# A nanobody against a Streptomyces HNH endonuclease motif protein

The surface this nanobody covers on its target, an HNH endonuclease signature motif containing protein from Streptomyces, takes in a short glycine-rich loop, a helical face of mixed basic and nonpolar residues, and a patch near the C-terminus. All structures and binding effects here are computed predictions, not experimental results.

Target sequence: MSEPDYDFASDEPCGVHQRHTPKPSGTDLHHVWPKGMGGPDVAANKVPVCATGHQNIHRLLRALVATDGDVKPSFEKRFHPGEQKYARLGFERFKRGSL

Starting nanobody: QVQLQESGGGLVAAGGSLRLSCAASGNTSNLLIMGWYRQAPGKERELVASIIKFRPPNYADSVKGRFTISRDNAKNTVYLAMASLKPEDTAVYYCAAADVDNFDFDKYPLSNPDYWGQGTQVTVSS

Co-folded model of the target and the binder:
Amino acid sequence: MSEPDYDFASDEPCGVHQRHTPKPSGTDLHHVWPKGMGGPDVAANKVPVCATGHQNIHRLLRALVATDGDVKPSFEKRFHPGEQKYARLGFERFKRGSL
Amino acid sequence: QVQLQESGGGLVAAGGSLRLSCAASGNTSNLLIMGWYRQAPGKERELVASIIKFRPPNYADSVKGRFTISRDNAKNTVYLAMASLKPEDTAVYYCAAADVDNFDFDKYPLSNPDYWGQGTQVTVSS
């Protein structure tokens, strides 16, 4: 069975996933150091992500905060590498208090 | 879940000091942020001070330099030391907290607390 035939001519690139099959339902501007944790509302702290990527970054970030960065490797590896990258970058920015 | 109990409110003359306490009990291990709100008559509840895990405290501009929030992790207690009190500080003061599991990363800190205390009245006479 082949995948559905998609035309991605208008797709905006997701900063987490390089390719979407199927086409993503939407794109959010994610604050890498989240606003709820004191992150600045500036372009340097934002990345476009699909809704799924955004939710997964938050899930991993909760685990990073709860464990002070000591998340089990087996749990973290369940996330896409881009999700891991931005969740950890957000955690690092939060802890140090700067971009 | 988590219960918050405030104490330390009362009547004080302008220029005076008070220290509020908020003891947290129950399942407190995942509390990410704790803080103090206040509500004056006829006004909306506003954030006064908060303390988030790993970071220095945050203050409303109107209380910077006069109020100090601190946390005693061993007692699961947060304090608000209030100095140089003004009549404008008159309000019911509420302790509030959020845990990491329900924290809204997309909104300002403590914008939707999971837990509230019952409030303690602070009255500053001129």
């Amino acid at each position: 069975m082949s995948e559905p035939d998609y035309d991605f001519a208008s797709d905006e690139p997701c900063g987490v996933h390089q390719r979407h099959t199927p086409k993503p339902s939407g794109t959010d501007l994610h604050h890498v150091w989240p606003k709820g944790m004191g992150g600045p509302d500036v372009a340097a702290n934002k990345v476009p992500v699909c809704a799924t990527g955004h939710q997964n970054i938050h899930r991993l970030l909760r685990a990073l905060v709860a464990t002070d960065g000591d998340v089990k490797p087996s749990f973290e590896k369940r996330f896409h590498p881009g999700e891991q990258k931005y969740a950890r970058l957000g955690f690092e920015r939060f802890k140090r208090g700067s971009l | 879940q988590v219960q918050l109990q405030e104490s330390g409110g009362g009547l004080v003359a302008a220029g005076g000091s008070l220290r509020l306490s908020c003891a947290a009990s129950g399942n407190t291990s995942n509390l990410l942020i704790m803080g103090w709100y206040r509500q004056a008559p006829g006004k909306e509840r506003e954030l006064v001070a908060s303390i988030i895990k790993f970071r220095p405290p945050n203050y409303a501009d109107s209380v910077k330099g006069r109020f100090t929030i601190s946390r005693d992790n061993a007692k699961n207690t947060v304090y608000l030391a209030m100095a140089s009190l003004k009549p404008e500080d008159t309000a019911v003061y509420y302790c509030a907290a959020a845990d990491v599991d329900n924290f809204d990363f997309d909104k300002y800190p403590l914008s939707n607390p999971d837990y509230w205390g019952q409030g303690t009245q602070v009255t500053v006479s001129s």

Numbering runs sequentially along each chain, without an antibody scheme. At the outset, the binder's CDR3 lies across the target's Pro34 to Met37 loop and the helix bearing Arg62, while CDR2 reaches toward the target's Phe94 and Lys95. Every mutant is made from the current lead and compared with it.

## CDR3 at the glycine-rich loop

Changing aspartate 104 to arginine and phenylalanine 105 to threonine is predicted to weaken binding, and the mutant cannot be placed reliably. The binder's Asp104 only grazes the target, but Phe105 nestles among the target's Pro34, Met37, His58, Leu61 and Arg62. A small, polar threonine probably fills that space poorly, though the added positive charge may also contribute.

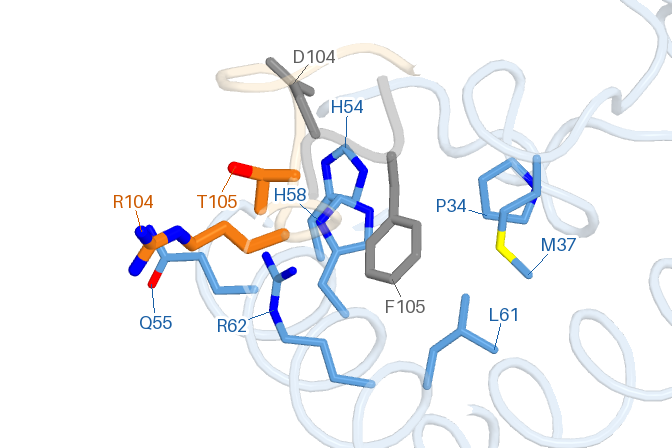
Aspartate 104 to arginine and phenylalanine 105 to threonine, overlaid on the earlier pose near the target's Pro34, Met37, His58 and Arg62, with old side chains gray, new ones orange and target residues blue. Only one of the repeated predictions is pictured each time, with dashes for its possible hydrogen bonds; the discussion ignores those that don't recur across predictions.

Aspartate 106 to tyrosine gives a poorer predicted binder. The aspartate skims the target's Lys35, His54 and His58, whereas the tyrosine rests against both histidines. The extra contact does not pay, perhaps because an acid suits these basic and polar neighbors better.

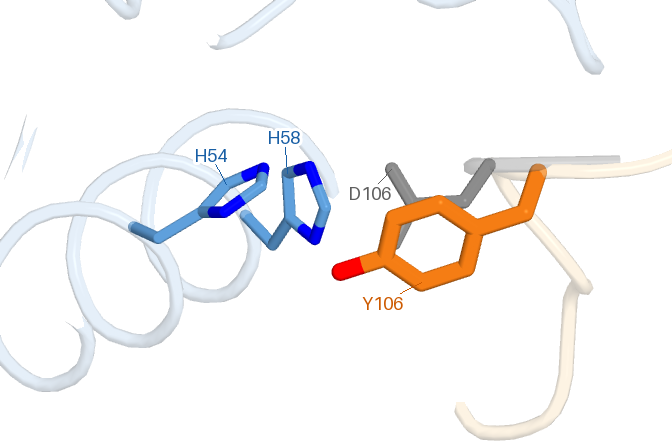
Aspartate 106 to tyrosine, with the target's His54 and His58.

Lysine 107 to arginine leaves predicted binding essentially unchanged. The lysine makes a main-chain hydrogen bond with the target's Gly36, which the arginine merely brushes. Either long, basic side chain seems acceptable, and the starting design remains the current lead.

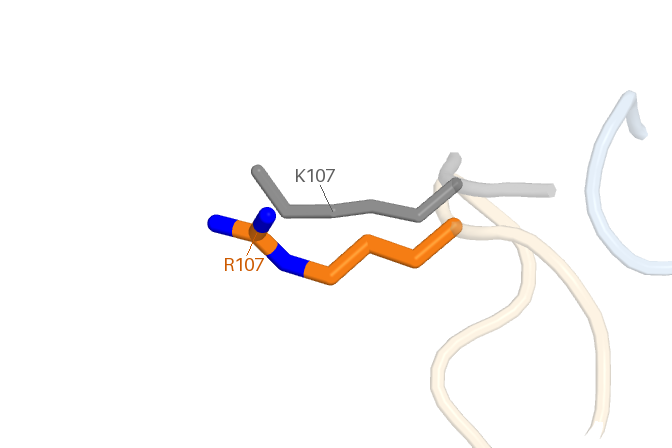
Lysine 107 to arginine, with no target residue near enough to draw.

## CDR2 at the C-terminal patch, and CDR3 alongside

Phenylalanine 54 to leucine, together with aspartate 106 to valine, is predicted to weaken binding. The CDR2 phenylalanine lies against the target's Asp68, Phe94 and Lys95; leucine trades Lys95 for Val65 and Phe91. The binder's Val106 makes only glancing contact, and the rest of CDR3 rearranges its contacts, with Val100 leaving the target's Val65. Either the lost ring or the lost acid could be responsible.

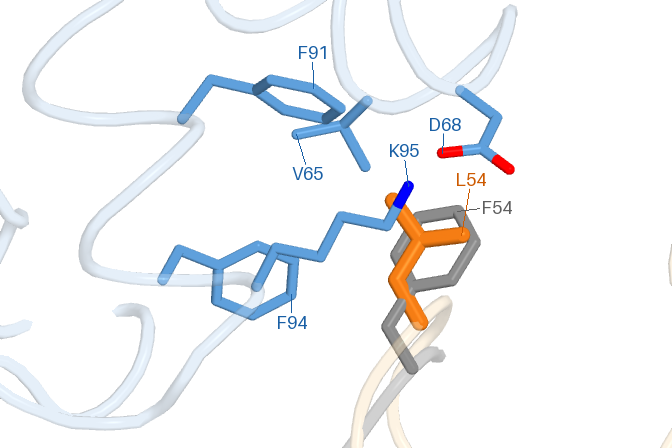
Phenylalanine 54 to leucine, among the target's Val65, Asp68, Phe91, Phe94 and Lys95.

The mutant combining phenylalanine 103 to aspartate with aspartate 106 to asparagine is a poorer predicted binder. The binder's Phe103 covers the target's Gly36 and hydrogen-bonds through its backbone to Arg62; aspartate does neither, and Asn106 just skims the target's Lys35. Main-chain bonds to the target's Lys35 and Gly36 are also lost, suggesting a looser CDR3 despite a new contact between the binder's Tyr108 and the target's Gly38.

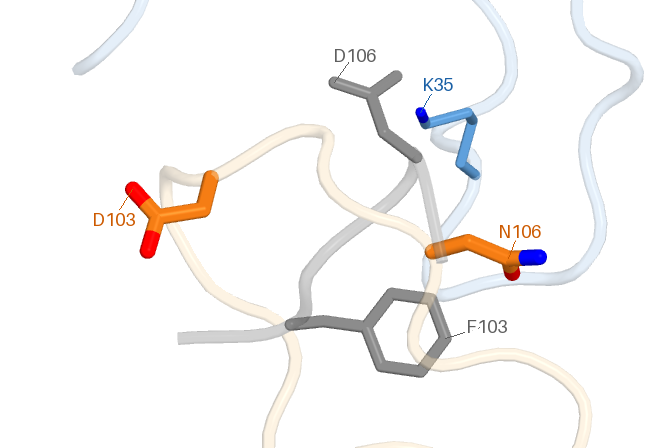
Phenylalanine 103 to aspartate and aspartate 106 to asparagine, near the target's Lys35, with the old binder overlaid on the new pose.

Phenylalanine 54 to arginine is predicted to weaken binding sharply. No dependable pose emerges, so the arginine's contacts are unknown. The target's Asp68 might look like a partner for it, but the ring it replaces also lies against the target's Phe94 and Lys95, which probably prefer a flat, nonpolar neighbor.

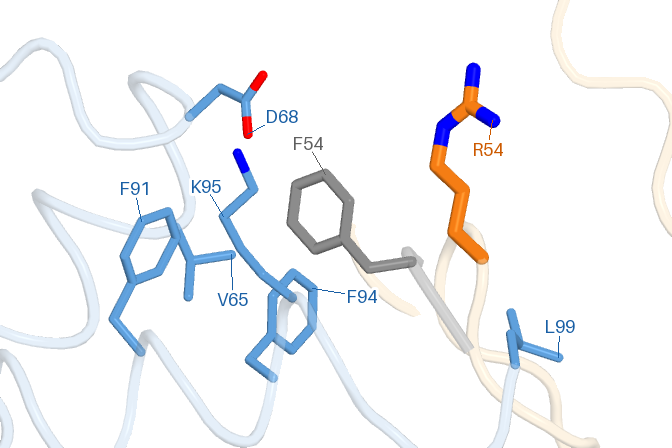
Phenylalanine 54 to arginine, with the target's Asp68, Phe91, Phe94 and Lys95.

Arginine 55 to glycine, paired with phenylalanine 103 to proline, makes a far poorer predicted binder whose position is uncertain. The binder's Arg55 lies along the target's Phe94 and Lys95 and hydrogen-bonds to their backbone, which glycine has no side chain to do. Proline removes the ring over the target's Gly36 and constrains CDR3, so both ends of the interface may suffer.

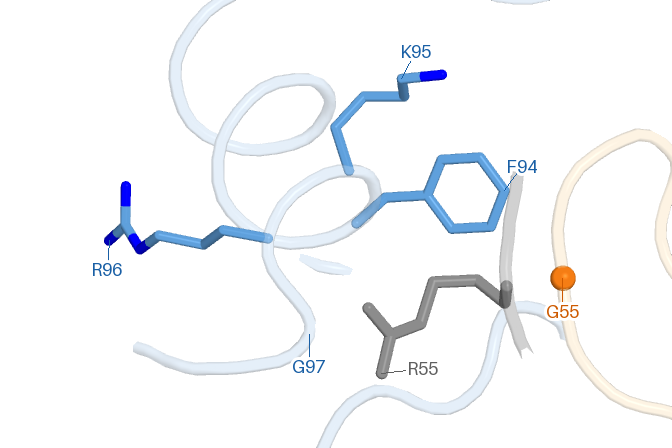
Arginine 55 to glycine, beside the target's Phe94 through Gly97.

With lysine 53 to isoleucine, binding is predicted to weaken, and the pose becomes doubtful. The lysine donates a hydrogen bond to the backbone of the target's Val65. A branched hydrocarbon cannot, and it also changes the charge and shape of CDR2.

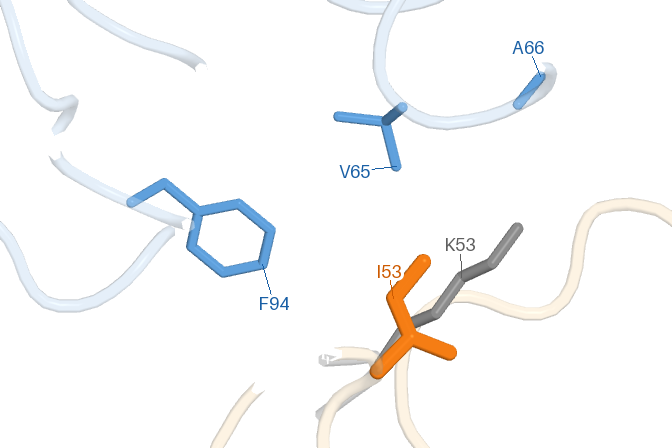
Lysine 53 to isoleucine, near the target's Val65, Ala66 and Phe94.

Phenylalanine 54 to glutamate plus aspartate 106 to serine is predicted to weaken binding greatly, leaving no trustworthy pose. In the current lead's arrangement, glutamate would replace a well-seated ring with a negative charge beside the target's Asp68. That seems the likelier problem, but serine also removes the acid near the target's Lys35.

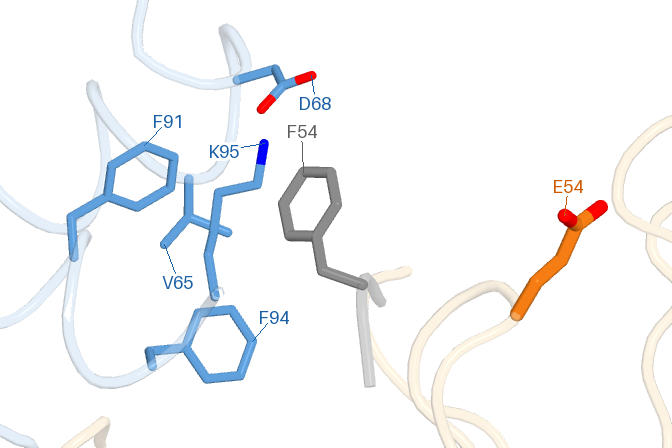
Phenylalanine 54 to glutamate, overlaid on the earlier pose among the target's Asp68, Phe91, Phe94 and Lys95.

Lysine 53 to methionine yields a poorer predicted binder, again without a reliable placement. Methionine is long and flexible like lysine but lacks the amino group that reaches the target's Val65 backbone. Taken with isoleucine, this suggests the position prefers a charged or polar tip.

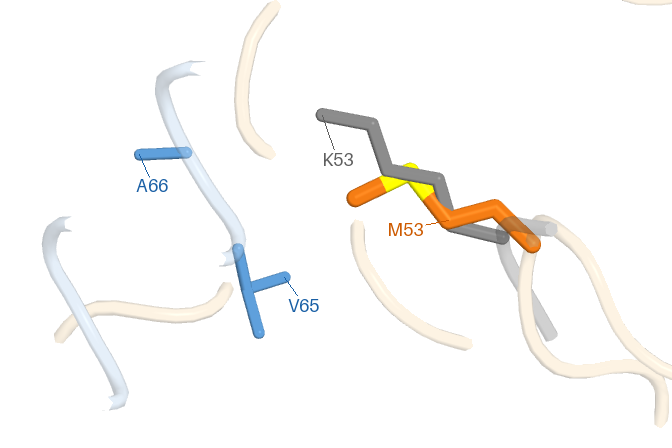
Lysine 53 to methionine, near the target's Val65 and Ala66.

Asparagine 58 to aspartate is predicted to strengthen binding, and this mutant becomes the current lead. Neither side chain at this CDR2 position touches the target consistently, so the contacts do not explain the gain. The hydrogen bond from the binder's Lys53 to the target's Val65 even disappears, so that bond alone is unlikely to account for the preference for lysine.

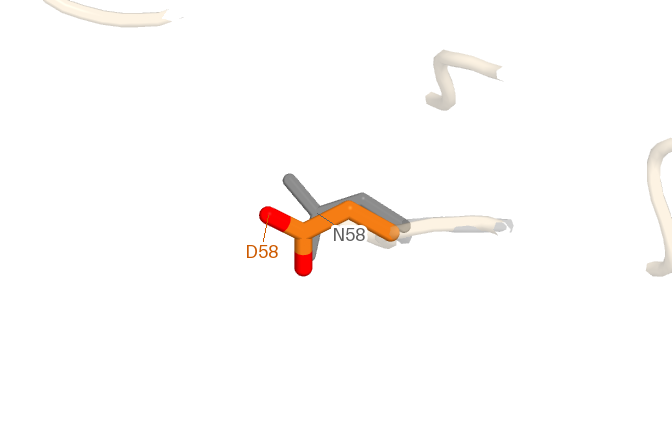
Asparagine 58 to aspartate, with no target residue close enough to show.

Arginine 55 to phenylalanine produces a much poorer predicted binder, with an unresolved binding mode. A ring could in principle lie against the target's Phe94, but it cannot donate arginine's hydrogen bonds to the target backbone. Bulk alone appears insufficient here.

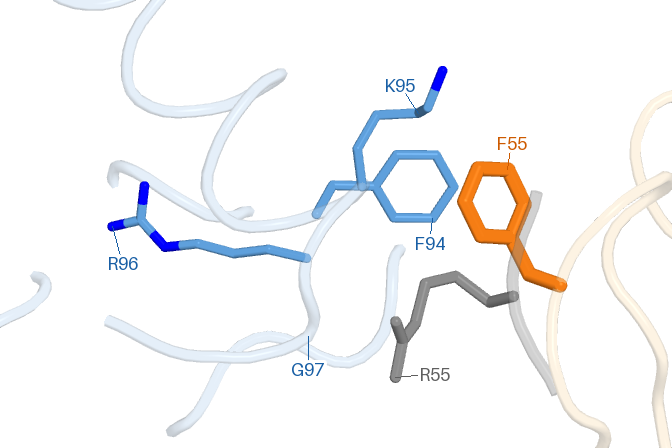
Arginine 55 to phenylalanine, overlaid on the earlier pose beside the target's Phe94 through Gly97.

Phenylalanine 54 to leucine, now on its own, is predicted to weaken binding severely. Where the ring sits firmly against the target's Asp68, Phe94 and Lys95, leucine only brushes Asp68 and Lys95, and the binder's Arg55 loses its bond to the target's Lys95 backbone. The site seems to need the breadth of the ring, which may also steady the neighboring arginine.

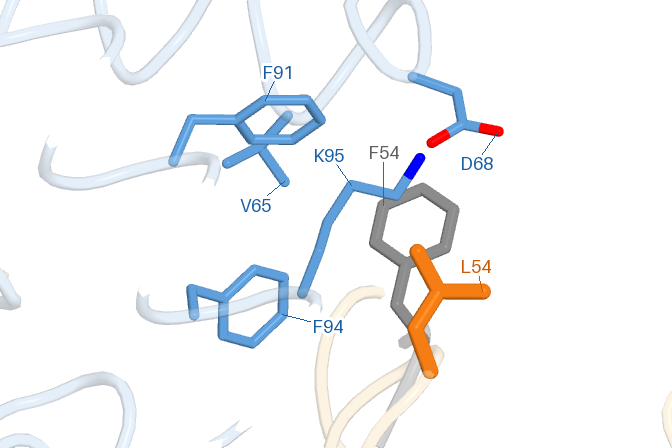
Phenylalanine 54 to leucine, with the target's Val65, Asp68, Phe91, Phe94 and Lys95.

## The helical face and the adjoining loop

Leucine 32 to isoleucine, made with aspartate 101 to tryptophan, gives a better predicted binder, and both mutations enter the current lead. In CDR1, isoleucine settles against the target's Val65, which leucine only grazes. In CDR3, tryptophan exchanges a backbone hydrogen bond to the target's Arg62 for contact with Arg62 and Ala63. The binder's Lys53 regains its bond to the target's Val65, while Phe103 leaves the target's Met37. Fuller nonpolar coverage of the helix is a plausible cause, though neither mutation is tested alone.

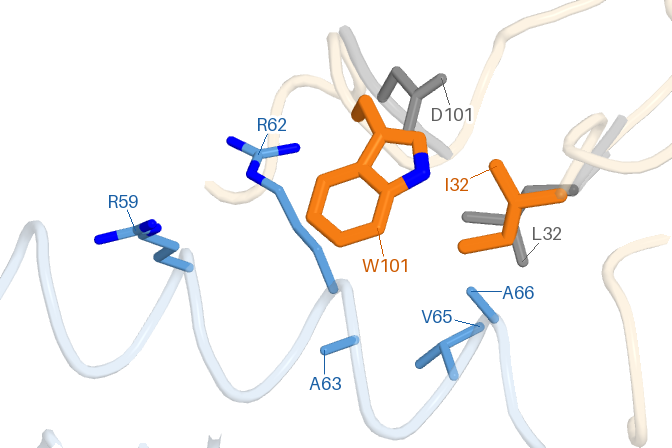
Leucine 32 to isoleucine and aspartate 101 to tryptophan, with the target's Arg59, Arg62, Ala63, Val65 and Ala66.

Lysine 107 to asparagine with proline 109 to valine is predicted to weaken binding. Asparagine loses the main-chain bond to the target's Gly36, valine gives up proline's contact with that glycine, and the binder's Ile52 leaves the target's Met37. Since glycine offers only backbone, the fit probably depends on the precise shape of CDR3, which proline may help to hold.

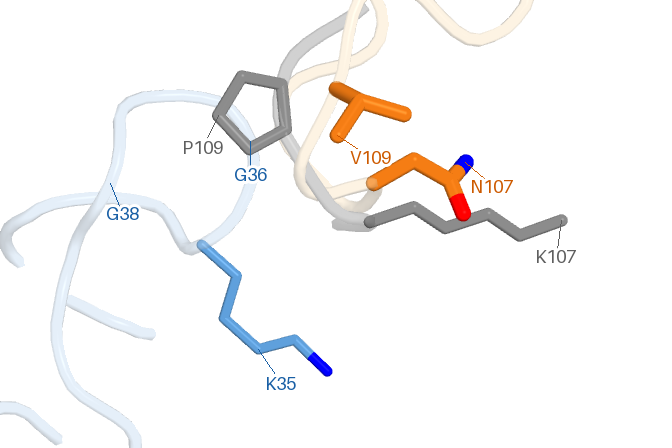
Lysine 107 to asparagine and proline 109 to valine, near the target's Lys35, Gly36 and Gly38.

Valine 100 to leucine and asparagine 102 to proline together make a far poorer predicted binder. Leucine keeps valine's contact with the target's Val65 but loses both the packing and the backbone bond at Arg62, and proline drops asparagine's faint contact there. The binder's Ile32, Ile52 and Trp101 also lose contacts, suggesting a broader shift that either mutation could cause.

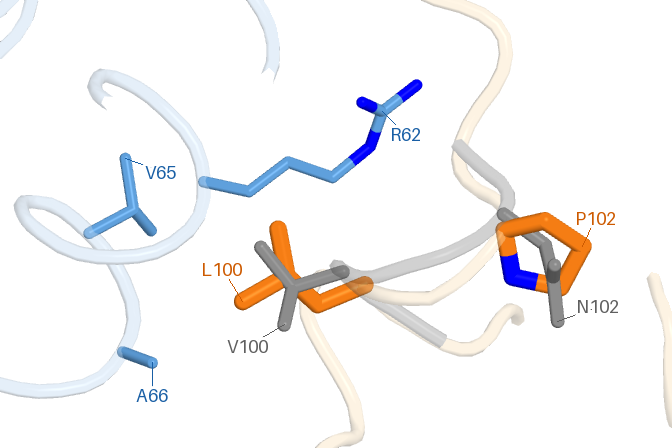
Valine 100 to leucine and asparagine 102 to proline, by the target's Arg62, Val65 and Ala66.

For valine 100 to phenylalanine combined with aspartate 106 to glutamate, binding is predicted to weaken markedly. Phenylalanine retains the interactions with the target's Arg62 but loses Val65, while glutamate skims the same residues as aspartate. The ring may be too large for a place that valine fits closely.

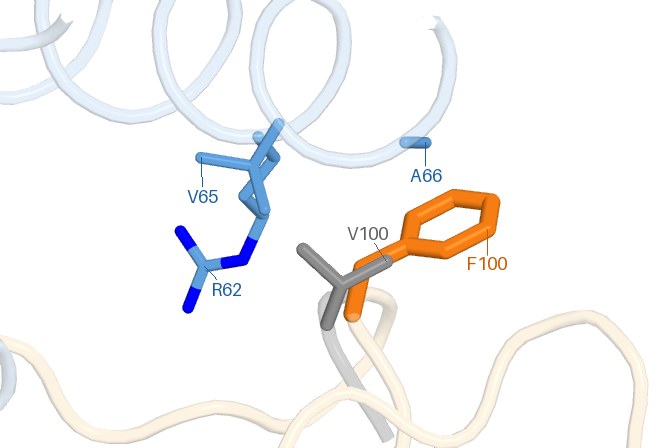
Valine 100 to phenylalanine, against the target's Arg62, Val65 and Ala66.

Phenylalanine 105 to leucine combined with aspartate 106 to glutamate is predicted to strengthen binding, and the pair is carried forward. Leucine loses the target's Leu61 but keeps Pro34, Met37, His58 and Arg62, along with the main-chain bonds to Lys35 and Gly36. Glutamate adds a backbone hydrogen bond to the target's Lys35. The binder's Val100 now reaches the target's Ala66, and Phe103 moves from the target's Gly36 to Met37. A smaller nonpolar residue may let CDR3 seat better, though the credit cannot be divided. Glutamate's presence here also points to Phe100 as the previous mutant's liability.

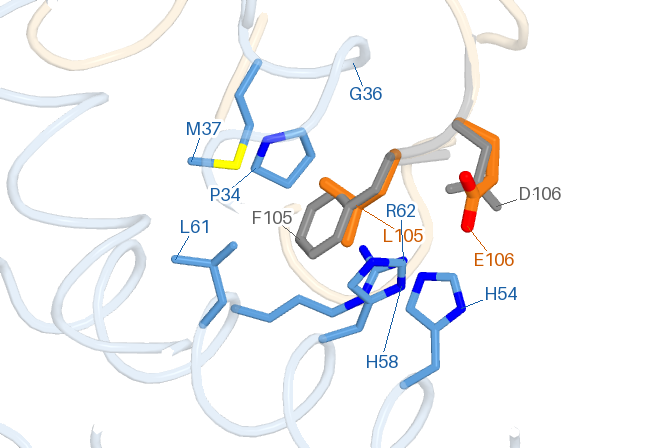
Phenylalanine 105 to leucine and aspartate 106 to glutamate, with the target's Pro34, Met37, His54, His58 and Arg62.

## What this surface asks of a binder

That mutant is the best design overall, a far better predicted binder than the start, with a confidently modelled interface. It carries Ile32, Asp58, Trp101, Leu105 and Glu106.

Final nanobody: QVQLQESGGGLVAAGGSLRLSCAASGNTSNLIIMGWYRQAPGKERELVASIIKFRPPDYADSVKGRFTISRDNAKNTVYLAMASLKPEDTAVYYCAAADVWNFDLEKYPLSNPDYWGQGTQVTVSS

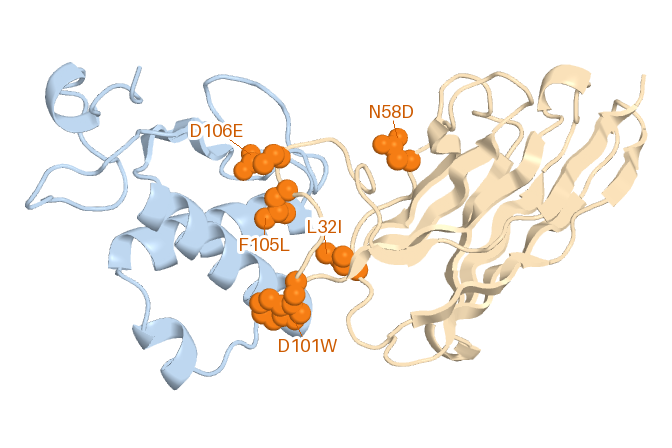
The whole final complex, with the target pale blue, the binder pale orange and side chains that differ from the start as orange spheres.

At the target's Phe94 and Lys95, the predictions favor a binder with phenylalanine at 54 and hydrogen-bonding arginine at 55, with lysine kept at 53. Aspartate at 58 helps without steady contact. Along the target's Arg62 to Ala66 helix, they favor nonpolar coverage: compact valine at 100, and isoleucine at 32 paired with tryptophan at 101. At the target's Pro34 to Gly38 loop, they favor phenylalanine at 103, leucine at 105 paired with glutamate at 106, a long basic residue at 107 and proline at 109, with the main-chain hydrogen bonds intact.

The clearest things to avoid are leucine or a charge at binder position 54, phenylalanine at 55, and nonpolar replacements at 53. On the less direct evidence of paired mutations, the predictions also disfavor a larger residue at 100, proline at 102 or 103, and a small polar side chain at 105.